The binder covers a mostly helical surface of osmotically inducible protein C from Flavobacteriaceae, where methionines and phenylalanines lie beside lysines and asparagines.

Target: MGAFASCILKNVERFSGMMKFSYTKATIEVNATRLENPPRMEHLIYNVTIYTNDKKLNTDLLKKNIEKFGTIYNTVKLSCAISGTVSVKQHV

The binder is an antibody Fv, starting as: VH: QVQLVQSGAEVKKPGSSVKVSCKASGYTFTDYFMHWVRQAPGQGLEWIGVIGFKGGLVAYNQKFKGRATITADKSTSTAYMELSSLRSEDTAVYYCAREEIDVEPSNGILDVWGQGTLVTVSS VL: QIQLTQSPSSLSASVGDRVTITCSASSSEGMLYWYQQKPGKAPKAWIYKASNLESGVPSRFSGSGSGTDYTLTISSLQPEDFATYYCQQEEGSNYTFGGGTKVEIK

Co-folded model of the target and the binder:
Amino acid sequence: MGAFASCILKNVERFSGMMKFSYTKATIEVNATRLENPPRMEHLIYNVTIYTNDKKLNTDLLKKNIEKFGTIYNTVKLSCAISGTVSVKQHV
Amino acid sequence: QVQLVQSGAEVKKPGSSVKVSCKASGYTFTDYFMHWVRQAPGQGLEWIGVIGFKGGLVAYNQKFKGRATITADKSTSTAYMELSSLRSEDTAVYYCAREEIDVEPSNGILDVWGQGTLVTVSS
Amino acid sequence: QIQLTQSPSSLSASVGDRVTITCSASSSEGMLYWYQQKPGKAPKAWIYKASNLESGVPSRFSGSGSGTDYTLTISSLQPEDFATYYCQQEEGSNYTFGGGTKVEIK
């Protein structure tokens, strides 16, 4: 899961330049659910938080963009379902 | 005003390659992704891939991985799609189409398309 | 691999008729779009995010749906609506078009 998290955050940084927004911090939480018989990953859930005072950031578009070019995201998606969120919090 | 103008029709032999160009004008080239989509005669639309012009970002339809190469030249606002090892099934009209990267207003649709380039593969 | 199934593949209708086209997606996670294409022309962006009309699209067009099931409706068919309509879904790097629905005027 570390490679997955790093891949997503790297794309947040790339798209901050391409989408022309600034941020002070980005965090990601990644959780997975398991099935039994056979034991396997069923669903991977990620939650990105962008700390920024840029009120024009389109989080839906950012999510689409980071997933479009997410090598690890698109690799993992071949074997399990992935859902995620991108949220903004103001930086005080 | 906003235009995507593609290179002219081409006739190719099986086993060769083709490189189609798409020149953008009337907008900031690097604010948009460029997609390539093809349409075989009498058939539907088939996505080939997409390029972003910063950081060498590119993604392909798995069907074309290994045969399709999408590139761009920012200095001429031109995108390219090269398809190798051509077969008769590759006969199609090839389109470029743009997608907005930037925030507001954003809709994520392929909003402007090139006129299409007919590529015919025949022996 | 994501699949989009459009129904019907073709239809004939009279001017003034209500026309409904459906698009069923194999994945509920993607964004859905519609395009109009006239013979010999490039596709045109028509409806984005399932229900939002592109600029210049007549108000007789509407889109609806969520999850896996989507529709495009023409409330009163006009002669200029003769075209093929494609749905398209985007999920990650997967871009899939439906097979198209050809609308013919009787």
């Amino acid at each position: 899961m570390g490679a997955f998290a790093s891949c997503i955050l790297k794309n947040v940084e790339r798209f901050s330049g391409m989408m022309k927004f600034s941020y002070t911090k980005a965090t990601i939480e990644v959780n997975a659910t398991r099935l039994e018989n056979p034991p396997r990953m069923e669903h991977l859930i990620y939650n990105v938080t962008i700390y920024t005072n840029d009120k024009k950031l389109n989080t839906d578009l950012l999510k689409k963009n980071i997933e479009k070019f997410g090598t690890i995201y698109n690799t993992v998606k071949l074997s399990c379902a992935i859902s995620g969120t991108v949220s903004v919090k103001q930086h005080v | 005003q906003v235009q995507l103008v593609q290179s002219g029709a081409e006739v190719k032999k099986p086993g060769s390659s083709v490189k189609v160009s798409c020149k953008a004008s009337g907008y900031t080239f690097t604010d948009y992704f460029m997609h390539w989509v093809r349409q075989a005669p009498g058939q539907g639309l088939e996505w080939i891939g997409v390029i972003g012009f910063k950081g060498g970002l590119v993604a392909y339809n798995q069907k074309f991985k290994g045969r399709a190469t999408i590139t761009a030249d920012k200095s001429t606002s031109t995108a390219y799609m090269e398809l190798s090892s051509l077969r008769s099934e590759d006969t199609a009209v090839y389109y470029c189409a743009r997608e907005e990267i930037d925030v507001e207003p954003s809709n994520g649709i392929l909003d402007v398309w090139g006129q299409g380039t007919l590529v015919t593969v025949s022996s | 691999q994501i699949q989009l199934t459009q129904s019907p593949s073709s239809l004939s209708a009279s001017v003034g008729d209500r026309v409904t086209i459906t698009c069923s997606a194999s994945s509920s996670e993607g964004m859905l779009y519609w395009y109009q294409q006239k013979p010999g022309k490039a596709p045109k962006a028509w409806i984005y995010k399932a229900s939002n009309l592109e600029s210049g699209v007549p108000s007789r067009f509407s889109g609806s749906g969520s999850g896996t099931d989507y529709t495009l409706t023409i409330s009163s068919l006009q002669p200029e609506d003769f075209a093929t309509y494609y749905c398209q879904q985007e999920e990650g790097s997967n871009y899939t078009f439906g097979g198209g629905t050809k609308v013919e005027i009787k």

Numbering is sequential along each chain. Binder residues are marked heavy or light, and unmarked residues are the target's. All structures and binding changes here are computed predictions, not observations. Each step edits the template, meaning the best design so far.

Step 1 makes light E90Y, and predicted binding weakens relative to the template. In CDR-L3, light E90 forms salt bridges with K64 and K68. Tyrosine gives up that charge, a possible cost here, though the variant cannot be placed reliably.

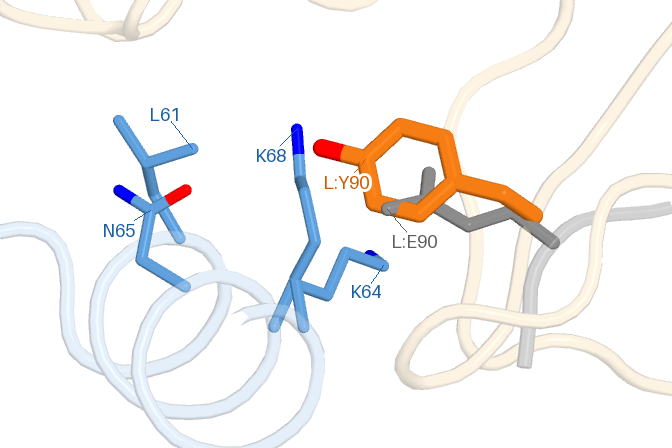
Light E90Y near K64 and K68, with the old side chain gray, the new one orange and target residues blue. Throughout, dashed lines are the polar contacts of just the one model drawn; a bond that most other predictions lack is treated as absent in the text.

The step 2 variant, heavy A59P/I101L/S106T/G108E, is predicted to associate less readily. In the template, heavy A59 rests against F69 and heavy I101 against M18. Either contact might suffer, but the new geometry is uncertain and no edit can be singled out.

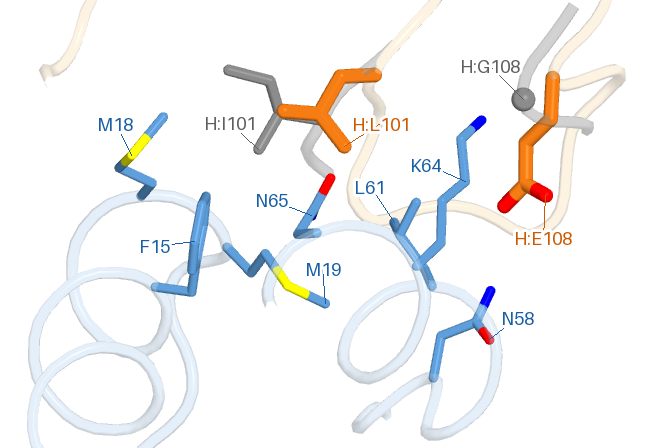
Heavy I101L/G108E with F15, M18, L61 and K64.

Step 3 alters the binder by heavy G108E alone, and its modelled grip tightens. The CDR-H3 glycine only grazed K64, whereas glutamate lies along L61 and K64 and pairs with the lysine's charge. Added reach and charge probably both help. This variant becomes the template.

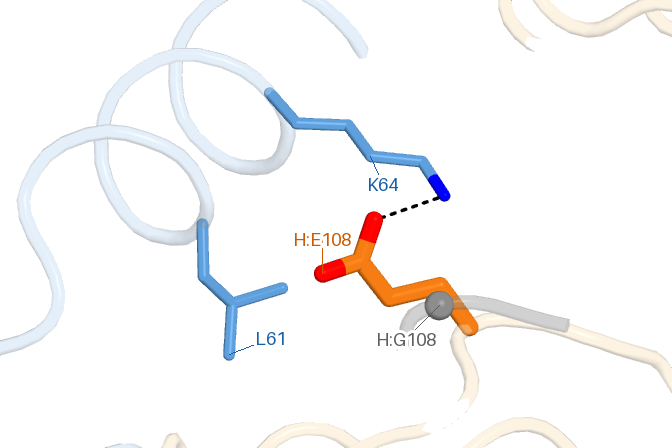
Heavy G108E beside L61 and K64.

In step 4, heavy F53P with light E29V strengthens predicted binding. In CDR-H2, proline settles against M18, which phenylalanine hardly reached. Light position 29 makes no lasting contact either way, so the proline is the likelier, though unproven, contributor. Both edits carry forward.

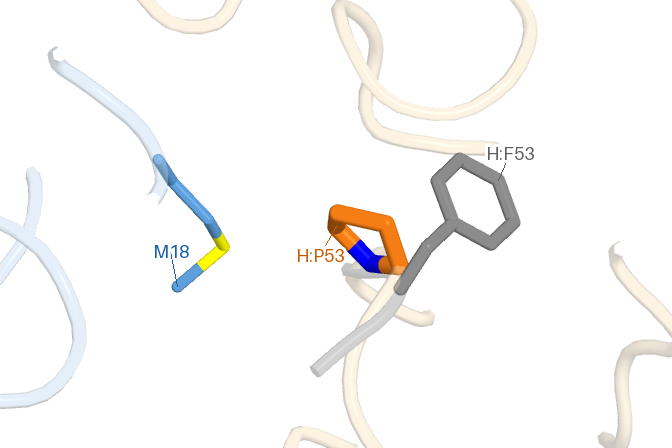
Heavy F53P beside M18.

Should heavy E99D/D102I be made, as in step 5, recognition is expected to deteriorate. Heavy E99 bridges K64 and K68, but the shorter aspartate reaches only K68. Heavy position 102 meets M19 with either side chain, while heavy P53 loses M18. The cost could come from either edit.

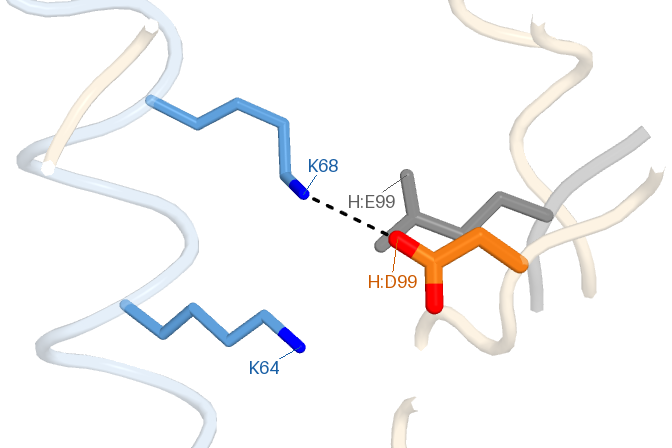
Heavy E99D with K64 and K68.

Step 6 returns to light E90Y, and the predicted result is a large gain. The tyrosine only brushes K64 and K68, and heavy E99 also loses its bridge to K64. Meanwhile heavy V50 gains contact with K68, and heavy S106 with L61. These contacts hardly explain so large an effect. Perhaps heavy E108, absent in step 1, now pairs with K64 and makes the light-chain acid dispensable. The edit is kept, and shows how much an outcome depends on the surrounding sequence.

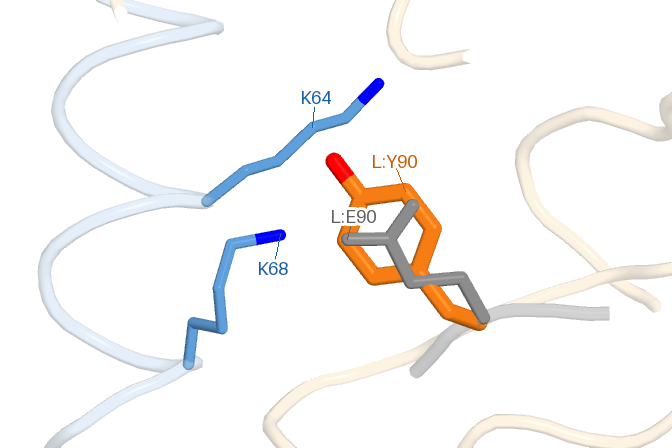
Light E90Y with K64 and K68.

Step 7 combines heavy F33L with light Y90F/E91D/S93I, and computed binding is much weakened. In the template, heavy F33 sits among F15, N65, K68 and F69, light E91 pairs with K77, and light S93 hydrogen-bonds to N74. A smaller hydrophobe, a shorter acid and a missing hydroxyl could each hurt, but there is no dependable structure to consult.

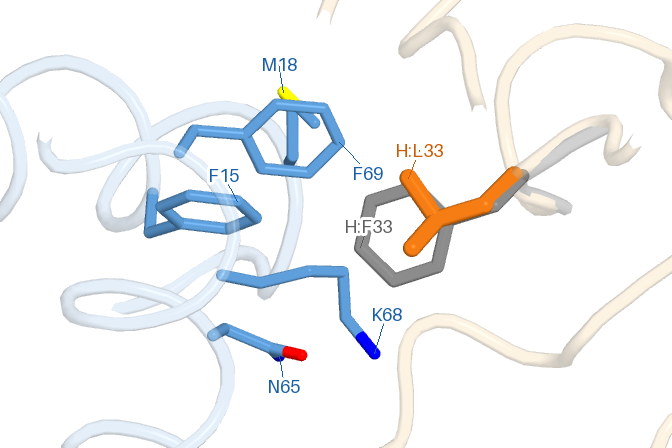
Heavy F33L, overlaid on the template's pose, among F15, N65, K68 and F69.

The step 8 variant, heavy G52D/P53L/I101L/D102N, is predicted to associate far less readily. Heavy I101 touched F15 and M18 and made a backbone hydrogen bond to N65, whereas leucine meets L61 instead. Heavy positions 53 and 57 lose M18, and heavy 102 loses M19. New contacts from heavy D52 to F69 and heavy F33 to M18 apparently cannot make up for this disturbed hydrophobic patch.

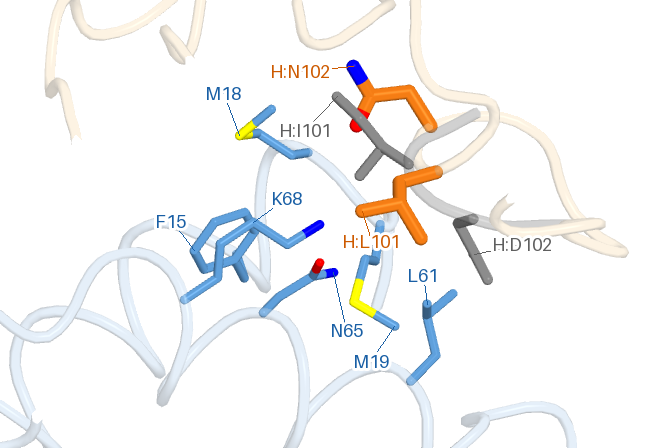
Heavy I101L/D102N with F15, M18, M19, L61 and N65.

Step 9 alters the binder by heavy I51V/V103D and light M31D/N94D, and its modelled grip tightens. Two previously unengaged positions form salt bridges, light D31 with K64 and light D94 with K77. Heavy D103 gains a backbone hydrogen bond to N58, while heavy V51 has no stable contact. Matching acids to lysines plausibly helps, though no edit is isolated. All four enter the template.

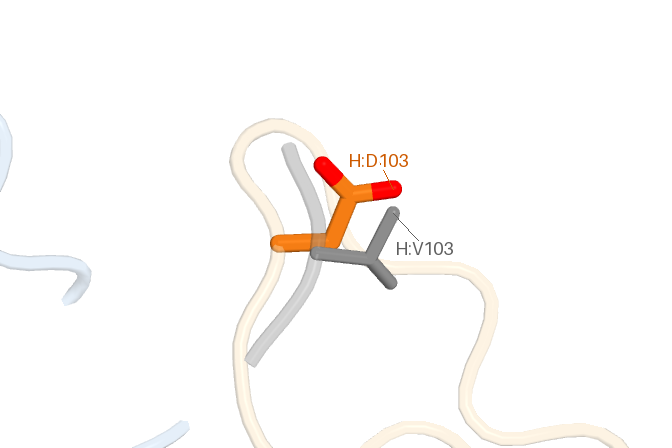
Heavy V103D, with no target residue near enough to draw.

In step 10, heavy V50I/D102N/E108T with light Y95H greatly weakens predicted binding. Threonine at heavy 108 gives up the K64 salt bridge, and histidine at light 95 loses the hydrogen bond to K68. Heavy I50 and heavy N102 keep their partners, and new hydrogen bonds appear. Step 3 suggests that the missing glutamate is part of the cost.

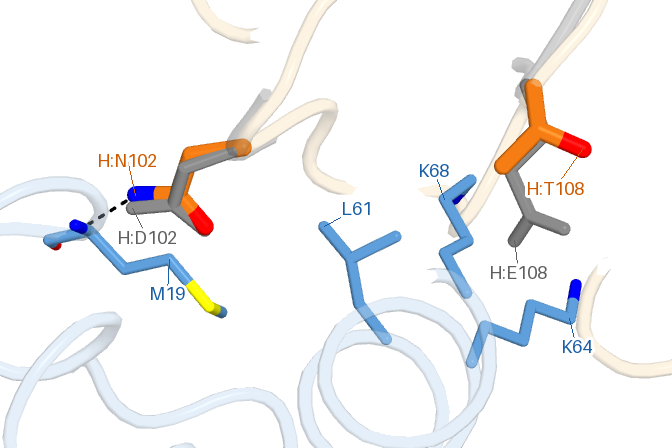
Heavy D102N/E108T with M19, L61, K64 and K68.

Should heavy F33R/S106T be made, as in step 11, recognition is expected to deteriorate sharply. Arginine brings charge to the CDR-H1 position that sits between F15, F69 and the positive K68. That seems a poor match, but the variant's placement is unresolved, and the contact of heavy S106 with L61 may also suffer.

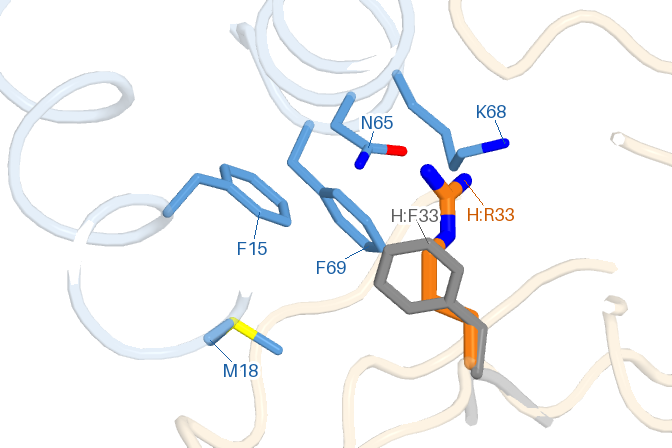
Heavy F33R, overlaid on the template's pose, among F15, N65, K68 and F69.

For step 12, heavy V58T/D102Y/E104S with light Y90D, the prediction is a large loss. N58 loses its hydrogen bonds from heavy positions 103 and 104. Heavy Y102 keeps M19 and bonds to the K56 backbone, and heavy T58 still only skims F69. Light D90 trades the ring's packing for a salt bridge to K64, so an extra charge pair is no guarantee of a gain.

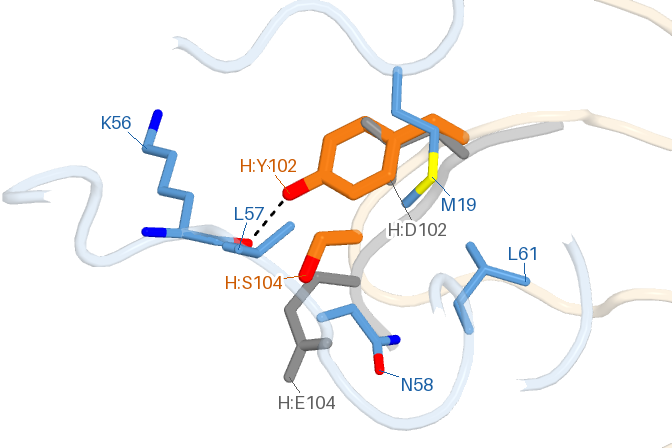
Heavy D102Y/E104S with M19, K56 and N58.

Step 13 combines heavy D31S/D103Y/E104S with light Y90D, and computed binding is much weakened. Again light D90 pairs with K64 while the N58 bonds vanish. Heavy position 31 also loses its salt bridge to K20, and light E91 leaves Y73. The overlap with step 12 suggests that the N58 bonds, the light Y90 ring or both matter.

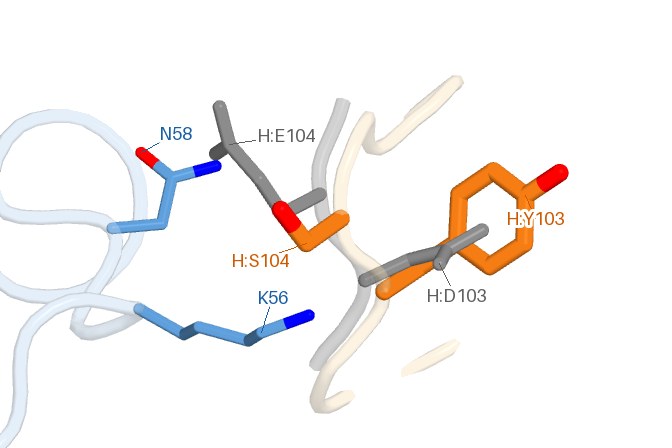
Heavy D103Y/E104S with K56 and N58.

The step 14 variant, heavy D31I/G52N/D103T with light G92A, is predicted to associate far less readily. It removes the aspartates facing K20 and N58 and enlarges two glycines, heavy G52 near F69 and light G92 near Y73 and N74. Crowding is possible, but without a trustworthy structure it remains conjecture.

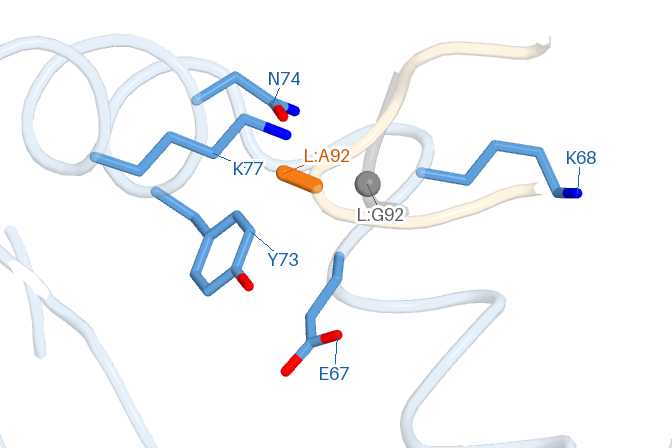
Light G92A, overlaid on the template's pose, with E67, K68, Y73, N74 and K77.

Step 15 alters the binder by light Y90K, and its modelled grip loosens greatly. The tyrosine lies against K64 in this template, whereas lysine puts a positive charge near K68, and light E91 loses Y73. Repulsion and lost packing are the likely causes.

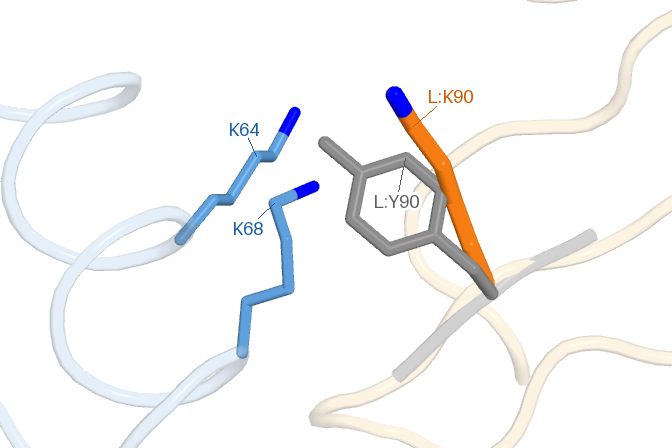
Light Y90K with K64 and K68.

In step 16, light D31Q/Y33H greatly weakens predicted binding. In CDR-L1, neutral glutamine cannot keep the salt bridge to K64, and histidine loses the tyrosine's faint contact with that lysine. The hold of heavy D103 and heavy E104 on N58 also slips, so lost charge may be only part of the reason.

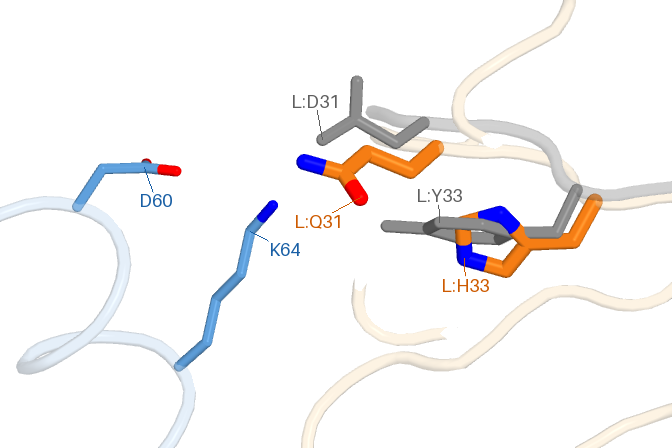
Light D31Q/Y33H with D60 and K64.

The best design is the template from step 9, predicted to bind far better than the start. It carries heavy I51V/F53P/V103D/G108E and light E29V/M31D/E90Y/N94D.

Its sequence is: VH: QVQLVQSGAEVKKPGSSVKVSCKASGYTFTDYFMHWVRQAPGQGLEWIGVVGPKGGLVAYNQKFKGRATITADKSTSTAYMELSSLRSEDTAVYYCAREEIDDEPSNEILDVWGQGTLVTVSS VL: QIQLTQSPSSLSASVGDRVTITCSASSSVGDLYWYQQKPGKAPKAWIYKASNLESGVPSRFSGSGSGTDYTLTISSLQPEDFATYYCQQYEGSDYTFGGGTKVEIK

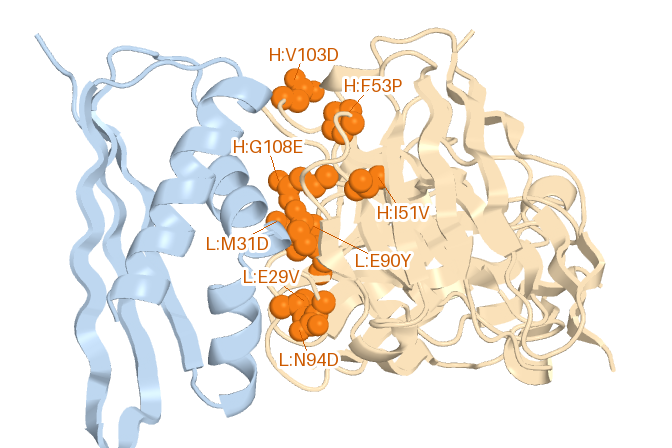
The whole final complex, with the target pale blue, the binder pale orange and side chains that differ from the start as orange spheres.

Against this target, the predictions favor close hydrophobic packing bordered by acids. Heavy F33, V50, P53, L57 and I101 cover the patch formed by F15, M18 and F69. Acids meet the lysines: heavy E108 and light D31 at K64, heavy E99 at K68, light E91 and light D94 at K77, and heavy D31 at K20. Hydrogen bonds join heavy D103 and heavy E104 to N58, light S93 to N74, and light Y95 to K68.

At light 90, the predictions favor tyrosine in the later templates and strongly disfavor lysine. They also argue against replacing the heavy F33 ring, reshaping heavy I101, enlarging heavy G52, or removing the partners of the lysines and N58, although those cautions rest on edits made in groups.